# Tuning a minibinder against a pentapeptide repeat protein

The target is a pentapeptide repeat-containing protein, or possibly one domain of it. Its binding site is made mostly of loops, where hydrophobic and aromatic side chains sit among lysines and arginines.

Target sequence: MVMSGSSDDPRDNTGEKGEKLDWSFQNRSNSLLRKGRHPGSNFRRAVLDGADLTEGDFSNCDFRRASMVGADLMKSAFDNADFRGADLKKARLNLSNFNNCQFKGADLRGIRGKYAIWRGSDWWNATLDDDLKKTLMKKWPKPDN

Starting binder: SDEEEFKKLQKEADSLSEYMEKNNIEPNPNSGTFSPGSLTDEQYKAVKKFEELLKKLEKFDDF

The predicted pose of the binder on its target:
């Protein structure tokens, strides 16, 4: 039984918070969102260059066509997020979870992605450095039709 | 040297990462699928050791 929660947990409020942000089309370069819990937020066409999104929860977020050049996404969850057309050049993606993400048209050149999880994503539809492409083909192969 | 230490730490982390992948263990504590209560004691130790290695690796420019 997994429903025996405790109201004494000091993180109940933070664990249940899902503040949705609408930063679409906004310039939020270098924003500090470390440990942020913003699932389902709208970052479409936002400028998040250099932003710190480390150690956070950004699952189900819309990053379509966002600029995220040099952003730090390390140790974060992006399950089901949409990165189509996003510019992630030189971003740090280490240990982030990209389960079921969409990457068509995204630019991933120059990223650091050690220990990232790409399960269910269409990473092959993005622009990648050759060495990363080889790594992902071995660990997260494109499914057969 | 820093390069030798980085390579040593990365080899240890790679080994743990492979172990966790083979056992379907989510290593990211901030992921919604992170479930430490479902891990055996041995698996939980591996996750904690991996986290320690990552903290050391984070300090290197190439990581």
């Amino acid at each position: 039984m997994v429903m025996s929660g405790s109201s004494d947990d000091p993180r109940d409020n933070t664990g249940e918070k899902g503040e949705k942000l609408d930063w679409s089309f906004q310039n939020r370069s270098n924003s500090l969102l470390r440990k942020g819990r913003h699932p389902g937020s709208n970052f479409r066409r936002a400028v998040l260059d250099g932003a710190d999104l480390t150690e956070g929860d950004f699952s189900n977020c819309d990053f379509r066509r966002a600029s995220m050049v040099g952003a730090d996404l390390m140790k974060s969850a992006f399950d089901n997020a949409d990165f189509r057309g996003a510019d992630l050049k030189k971003a740090r993606l280490n240990l982030s979870n990209f389960n079921n993400c969409q990457f068509k048209g995204a630019d991933l050149r120059g990223i650091r992605g050690k220990y990232a999880i790409w399960r269910g994503s269409d990473w092959w539809n993005a622009t990648l450095d050759d060495d990363l492409k080889k790594t992902l083909m071995k660990k997260w192969p494109k499914p057969d039709n | 040297s820093d390069e030798e230490e980085f390579k040593k730490l990365q080899k240890e982390a790679d080994s743990l990462s492979e172990y966790m992948e083979k056992n379907n263990i989510e290593p990211n504590p901030n992921s919604g699928t992170f479930s430490p209560g479902s891990l055996t004691d041995e698996q939980y130790k591996a996750v904690k050791k991996f986290e320690e290695l990552l903290k050391k690796l984070e300090k290197f420019d190439d990581f």

The 63-residue binder has two helices joined by a long loop, followed by a short tail. Its first helix lies against target K114, Y115 and K139, its second against M74, K75, L95 and Y115, and its tail reaches N94 and R112.

All structures and binding changes here are computed, not measured in the lab. Each round mutates the template, the best design so far, and is judged against it.

## Round 1: D to Y at position 14, N to H at position 30

In this model, Y14 and H30 together appear to leave the binder much worse at binding the target. In the template's first helix, D14 forms a salt bridge with target K114 and hydrogen bonds with Y115, while binder N30 only grazes the target from the loop. The variant cannot be placed reliably. Losing the aspartate's charge is a plausible cause, but the mutations are not separated.

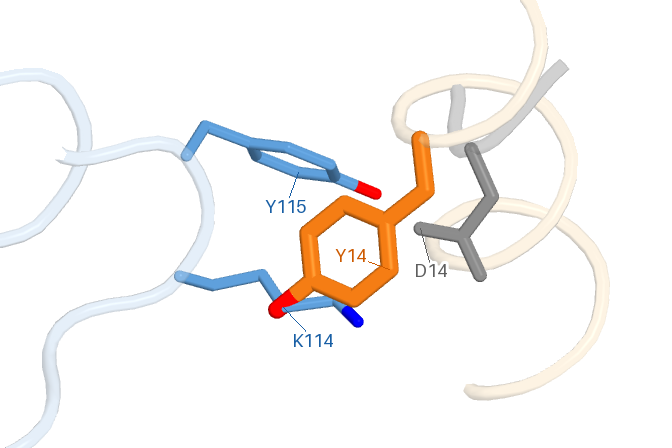
D to Y at position 14, overlaid on the template's pose, with the old side chain gray, the new one orange, and target K114 and Y115 blue. In every panel, a dashed line is a polar contact in that particular model; the discussion ignores those that don't recur across predictions.

## Round 2: D to E at position 14

Introducing E14 sharply lowers the binder's predicted affinity, and again no trustworthy complex emerges. Glutamate keeps the negative charge and adds just one methylene group. This suggests that engaging target K114 and Y115 together depends on aspartate's short reach as well as its charge.

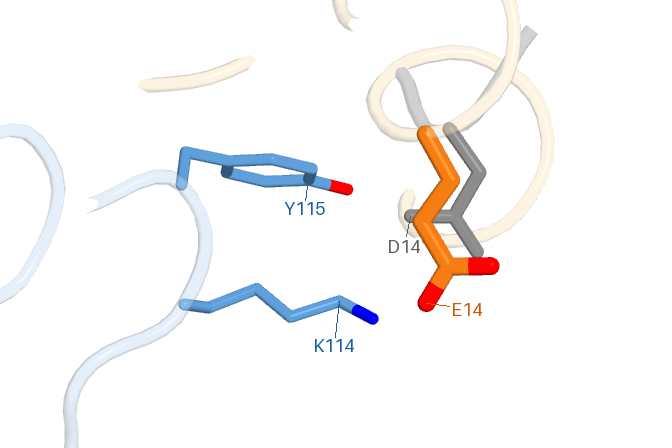
D to E at position 14, overlaid on the template's pose beside target K114 and Y115.

## Round 3: S to Y at position 17

For the Y17 variant, predicted binding improves. The serine already touches target Y115 from the first helix. Tyrosine keeps that contact and adds a hydrogen bond to target K139 as the binder repositions. Its ring probably offers Y115 more surface while carrying the hydroxyl farther out. This variant becomes the template.

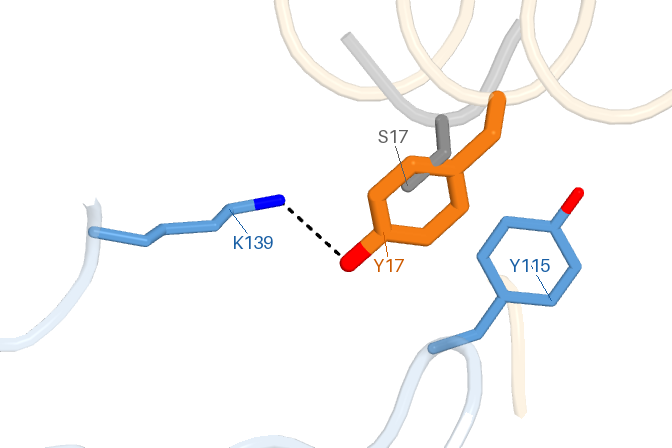
S to Y at position 17, with target Y115 and K139.

## Round 4: E to S at position 58, D to Q at position 61

The predicted effect of S58 with Q61 is positive. In the second helix, position 58 stays against target M74 but trades its salt bridge with K75 for a backbone hydrogen bond to R92. In the tail, position 61 keeps its backbone bond to target R112. Binder N30 and F34 also gain contacts with target G56 and R11, respectively.

A smaller residue at 58 may let the backbone approach R92, though neither mutation can be credited alone. Both join the template.

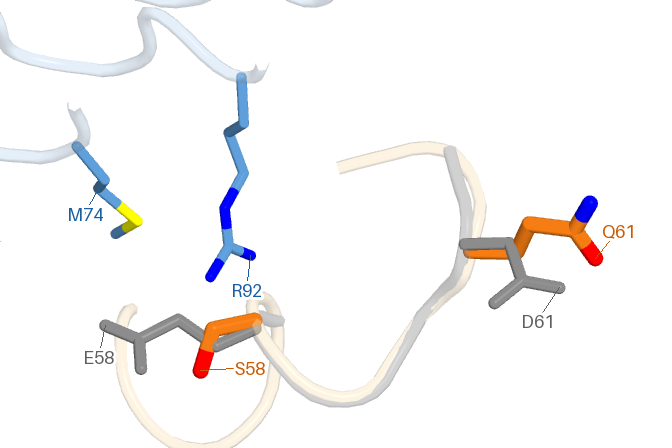
E to S at position 58 and D to Q at position 61, with the old binder overlaid on the new pose near target M74 and R92.

## Round 5: T to L at position 40

L40 appears to leave the modelled binder worse at binding. The loop threonine only brushes target S4, and leucine finds no lasting partner. The binder moves, and its E26, P29 and N30 lose contacts with target R11 and G56. The effect may therefore be indirect, through the shape of the loop. The template stands.

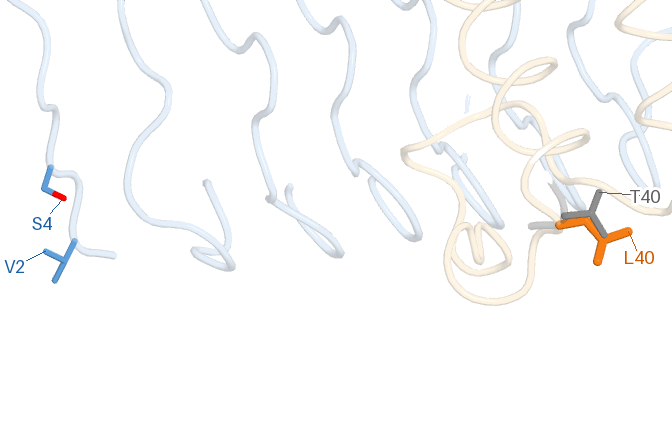
T to L at position 40, with target V2 and S4.

## Round 6: N to D at position 28, K to T at position 48

Introducing D28 and T48 greatly lowers predicted affinity. Binder N28 rests against target K75 and hydrogen bonds to the backbone of S76 and L95, while binder K48, in the second helix, touches target P10. Neither replacement holds a contact. Aspartate cannot donate hydrogen bonds as asparagine does, which could matter beside backbone carbonyls, but T48 may share the blame.

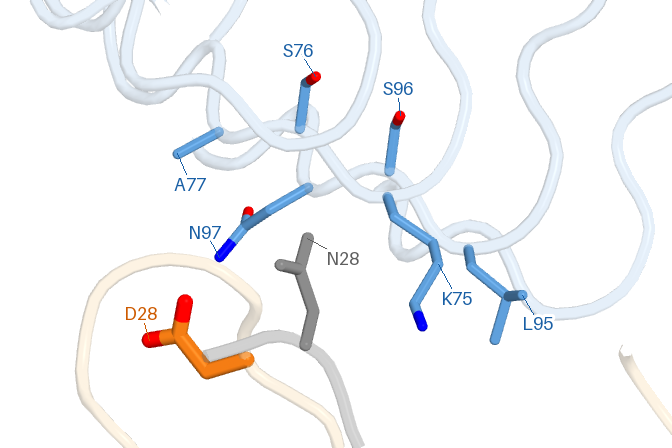
N to D at position 28, with target K75, S76, A77 and L95 through N97.

## Round 7: Y to T at position 17

For the T17 variant, predicted binding deteriorates badly. Threonine still touches target Y115, but the binder settles differently and its D14 loses the backbone hydrogen bond to that residue. New contacts from binder E26 to target I117 and R119 do not compensate. The tyrosine ring may help hold the first helix in place.

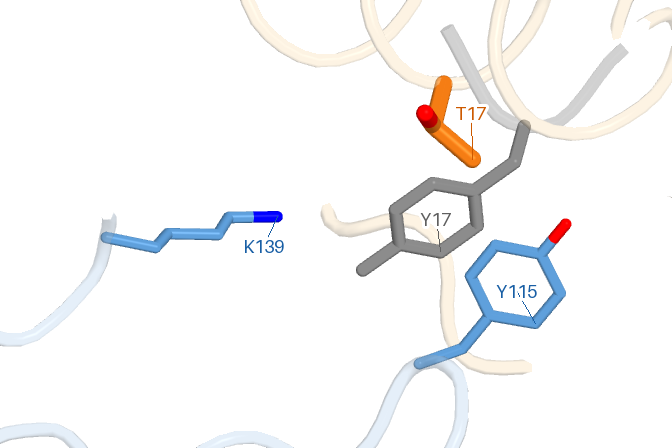
Y to T at position 17, with target Y115 and K139.

## Round 8: V to W at position 47, F to N at position 63

The predicted effect of W47 with N63 is strongly negative. The binder's terminal F63 nestles among target M74, N94, K114 and Y115, with backbone hydrogen bonds to R92 and R112. Asparagine manages only a backbone bond to N94. In the second helix, position 47 keeps target P10 but exchanges R11 for D8. The lost phenyl ring looks the likelier cause, although the bulky tryptophan could contribute.

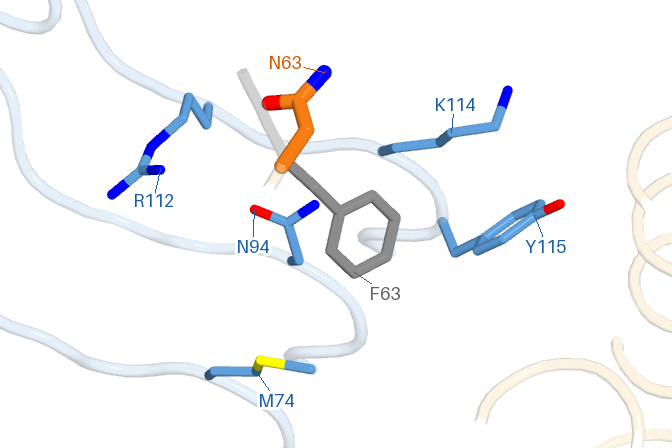
F to N at position 63, with target M74, N94, R112, K114 and Y115.

## Round 9: F to H at position 63

In this model, H63 alone appears to leave the binder far worse at binding, with no dependable docked arrangement. Histidine is aromatic, but smaller and more polar than phenylalanine. The patch around target M74 and Y115 seems to need a properly hydrophobic ring.

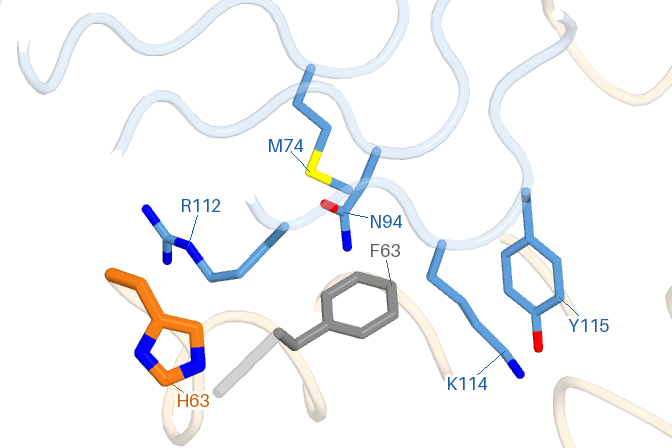
F to H at position 63, overlaid on the template's pose among target M74, N94, R112, K114 and Y115.

## Round 10: Y to L at position 17, N to Y at position 30

Introducing L17 and Y30 is predicted to cut affinity steeply. In the template, Y17 lies against target Y115, and N30 hydrogen bonds to target N13 and R37 and the backbone of E55 and K75. The variant has no convincing placement. Tyrosine may be too large for that polar niche, but the simultaneous loss of the ring at 17 clouds the explanation.

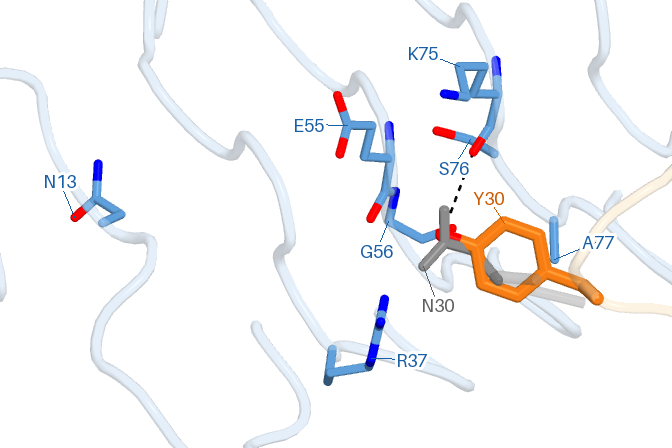
N to Y at position 30, with target N13, R37, E55, G56 and K75 through A77.

## Round 11: Q to F at position 10, Q to F at position 61

For the variant with F10 and F61, binding probably deteriorates a great deal. Position 10, in the first helix, still touches target K114, and position 61 keeps its backbone bond to R112, so the local contacts do not explain the result. Farther away, the binder's loop loses its hold on target R11 and the contact between its P27 and target L95.

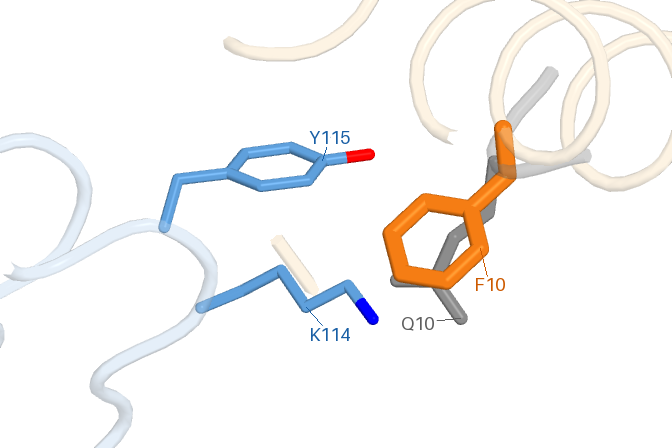
Q to F at position 10, with target K114 and Y115.

## Round 12: K to I at position 48, F to E at position 63

The computed effect of I48 with E63 is strongly negative, and no credible complex forms. The mutations replace the lysine touching target P10 and put a charge where the phenyl ring meets target M74 and Y115. Nearby arginines might seem to invite glutamate, but they bind this residue's backbone. The result fits a hydrophobic preference at 63, though I48 is not tested separately.

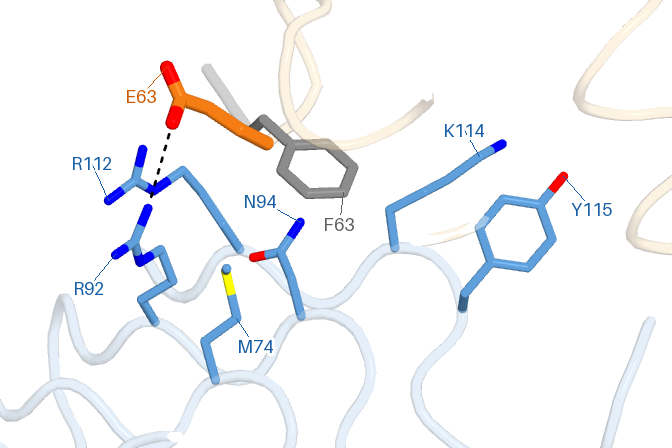
F to E at position 63, with target M74, R92, N94, R112, K114 and Y115.

## Round 13: S to D at position 31, Q to A at position 61

D31 and A61 together appear to leave the modelled binder much worse at binding. The loop's S31 hydrogen bonds to target N97, whereas aspartate merely skims R37 and K75, and neighboring loop contacts rearrange. Alanine preserves the backbone bond from 61 to target R112. That points tentatively toward position 31.

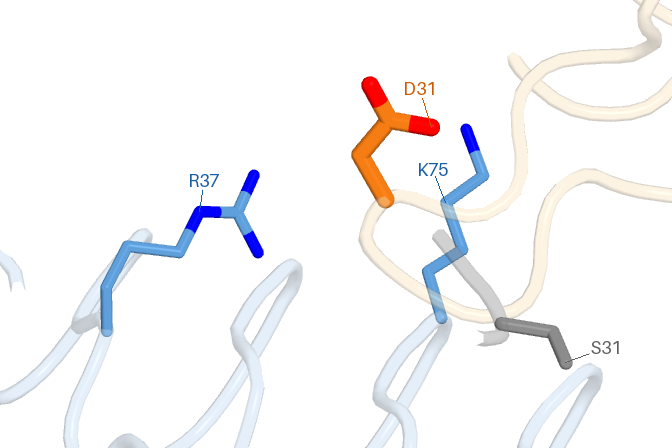
S to D at position 31, with the old binder overlaid on the new pose near target R37 and K75.

## Round 14: N to Q at position 28, P to A at position 29

Introducing Q28 and A29 keeps predicted affinity about level. Position 28 leaves target K75 and S76 to lie against L95 and I117 and bond to the Y115 backbone. Position 29 moves from target R11 to S76, A77 and N97. The loop seems to swap one set of contacts for a comparable one, and the template is unchanged.

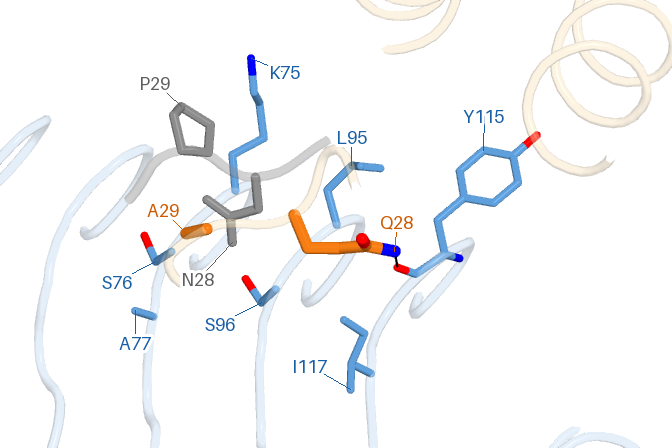
N to Q at position 28 and P to A at position 29, with target residues including S76, A77, L95, Y115 and I117.

## Round 15: F to L at position 34, D to E at position 62

For the variant with L34 and E62, predicted binding improves. The loop's F34 lies against target R11, D12 and N13, but leucine has no consistent partner. In the tail, either acid at 62 only grazes target R112.

The gains come elsewhere as the binder shifts: its Q10 hydrogen bonds to target Y115, and its E26 leaves R11 to contact I117 and form a salt bridge with R119. Releasing F34's contacts may free the loop, though the mutations are not separated. Both enter the template.

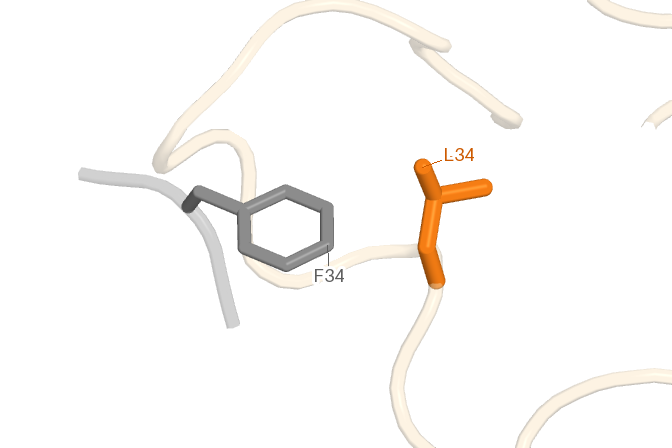
F to L at position 34, with the old binder overlaid on the new pose and no target residue close enough to draw.

## Round 16: Y to L at position 17, S to E at position 58

The predicted effect of L17 with E58 is strongly negative. Leucine still touches target Y115, but binder Q10 loses its hydrogen bond to that residue and D14 loses its backbone bond. Glutamate restores the salt bridge with target K75 while giving up the backbone bond to R92. Either mutation could be costly, and the disturbance around Y115 echoes round 7.

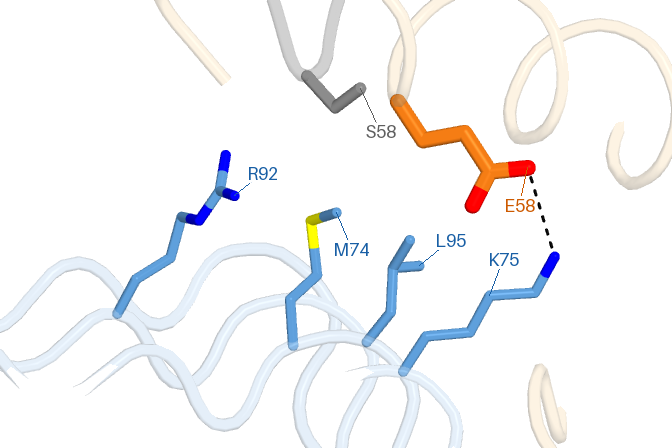
S to E at position 58, with target M74, K75, R92 and L95.

## Round 17: N to Q at position 28

In this model, Q28 appears to leave the binder no better or worse at binding. In the current template, N28 touches target L95 and I117 and hydrogen bonds to the backbone of L95, S96 and Y115. Glutamine keeps the packing and the Y115 bond, while binder E26 loses touch with target I117. Either neutral amide seems acceptable, and the template keeps asparagine.

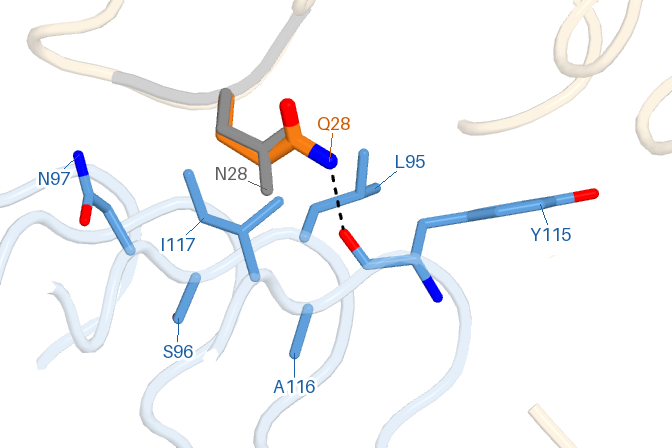
N to Q at position 28, with target L95 through N97 and Y115 through I117.

## The resulting design

The best design comes from round 15 and carries Y17, L34, S58, Q61 and E62. It is predicted to bind far better than the starting binder, with a confidently modelled interface.

Final binder: SDEEEFKKLQKEADSLYEYMEKNNIEPNPNSGTLSPGSLTDEQYKAVKKFEELLKKLSKFQEF

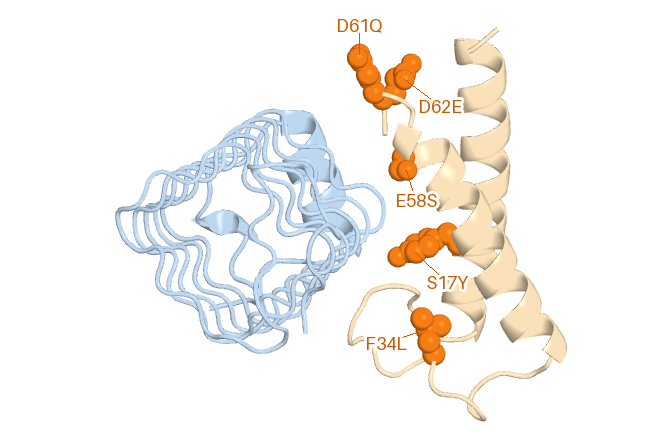
The final complex, with the target pale blue, the binder pale orange and side chains that differ from the start as orange spheres.

## What this target wants

The predictions favor a binder built around target Y115. Binder Q10 and D14 hydrogen bond to it, while Y17, F50, L54 and F63 surround it with hydrophobic surface. Single mutations give the clearest guidance: aspartate at 14, which also pairs with target K114, tyrosine at 17, and phenylalanine at 63, beside target M74.

Around that core, the favored design places binder E21 and E26 opposite target K139 and R119. A neutral amide suits position 28, and binder P29 and N30 lie against target A77. Serine at 58 with glutamine at 61, and leucine at 34 with glutamate at 62, are supported only as pairs.

The predictions argue against lengthening the acid at 14, removing the ring at 17, making 63 polar or placing leucine at 40. Variants with aspartate at 28 or 31, or with new aromatics at 10, 30, 47 or 61, also fare badly, though always alongside another mutation.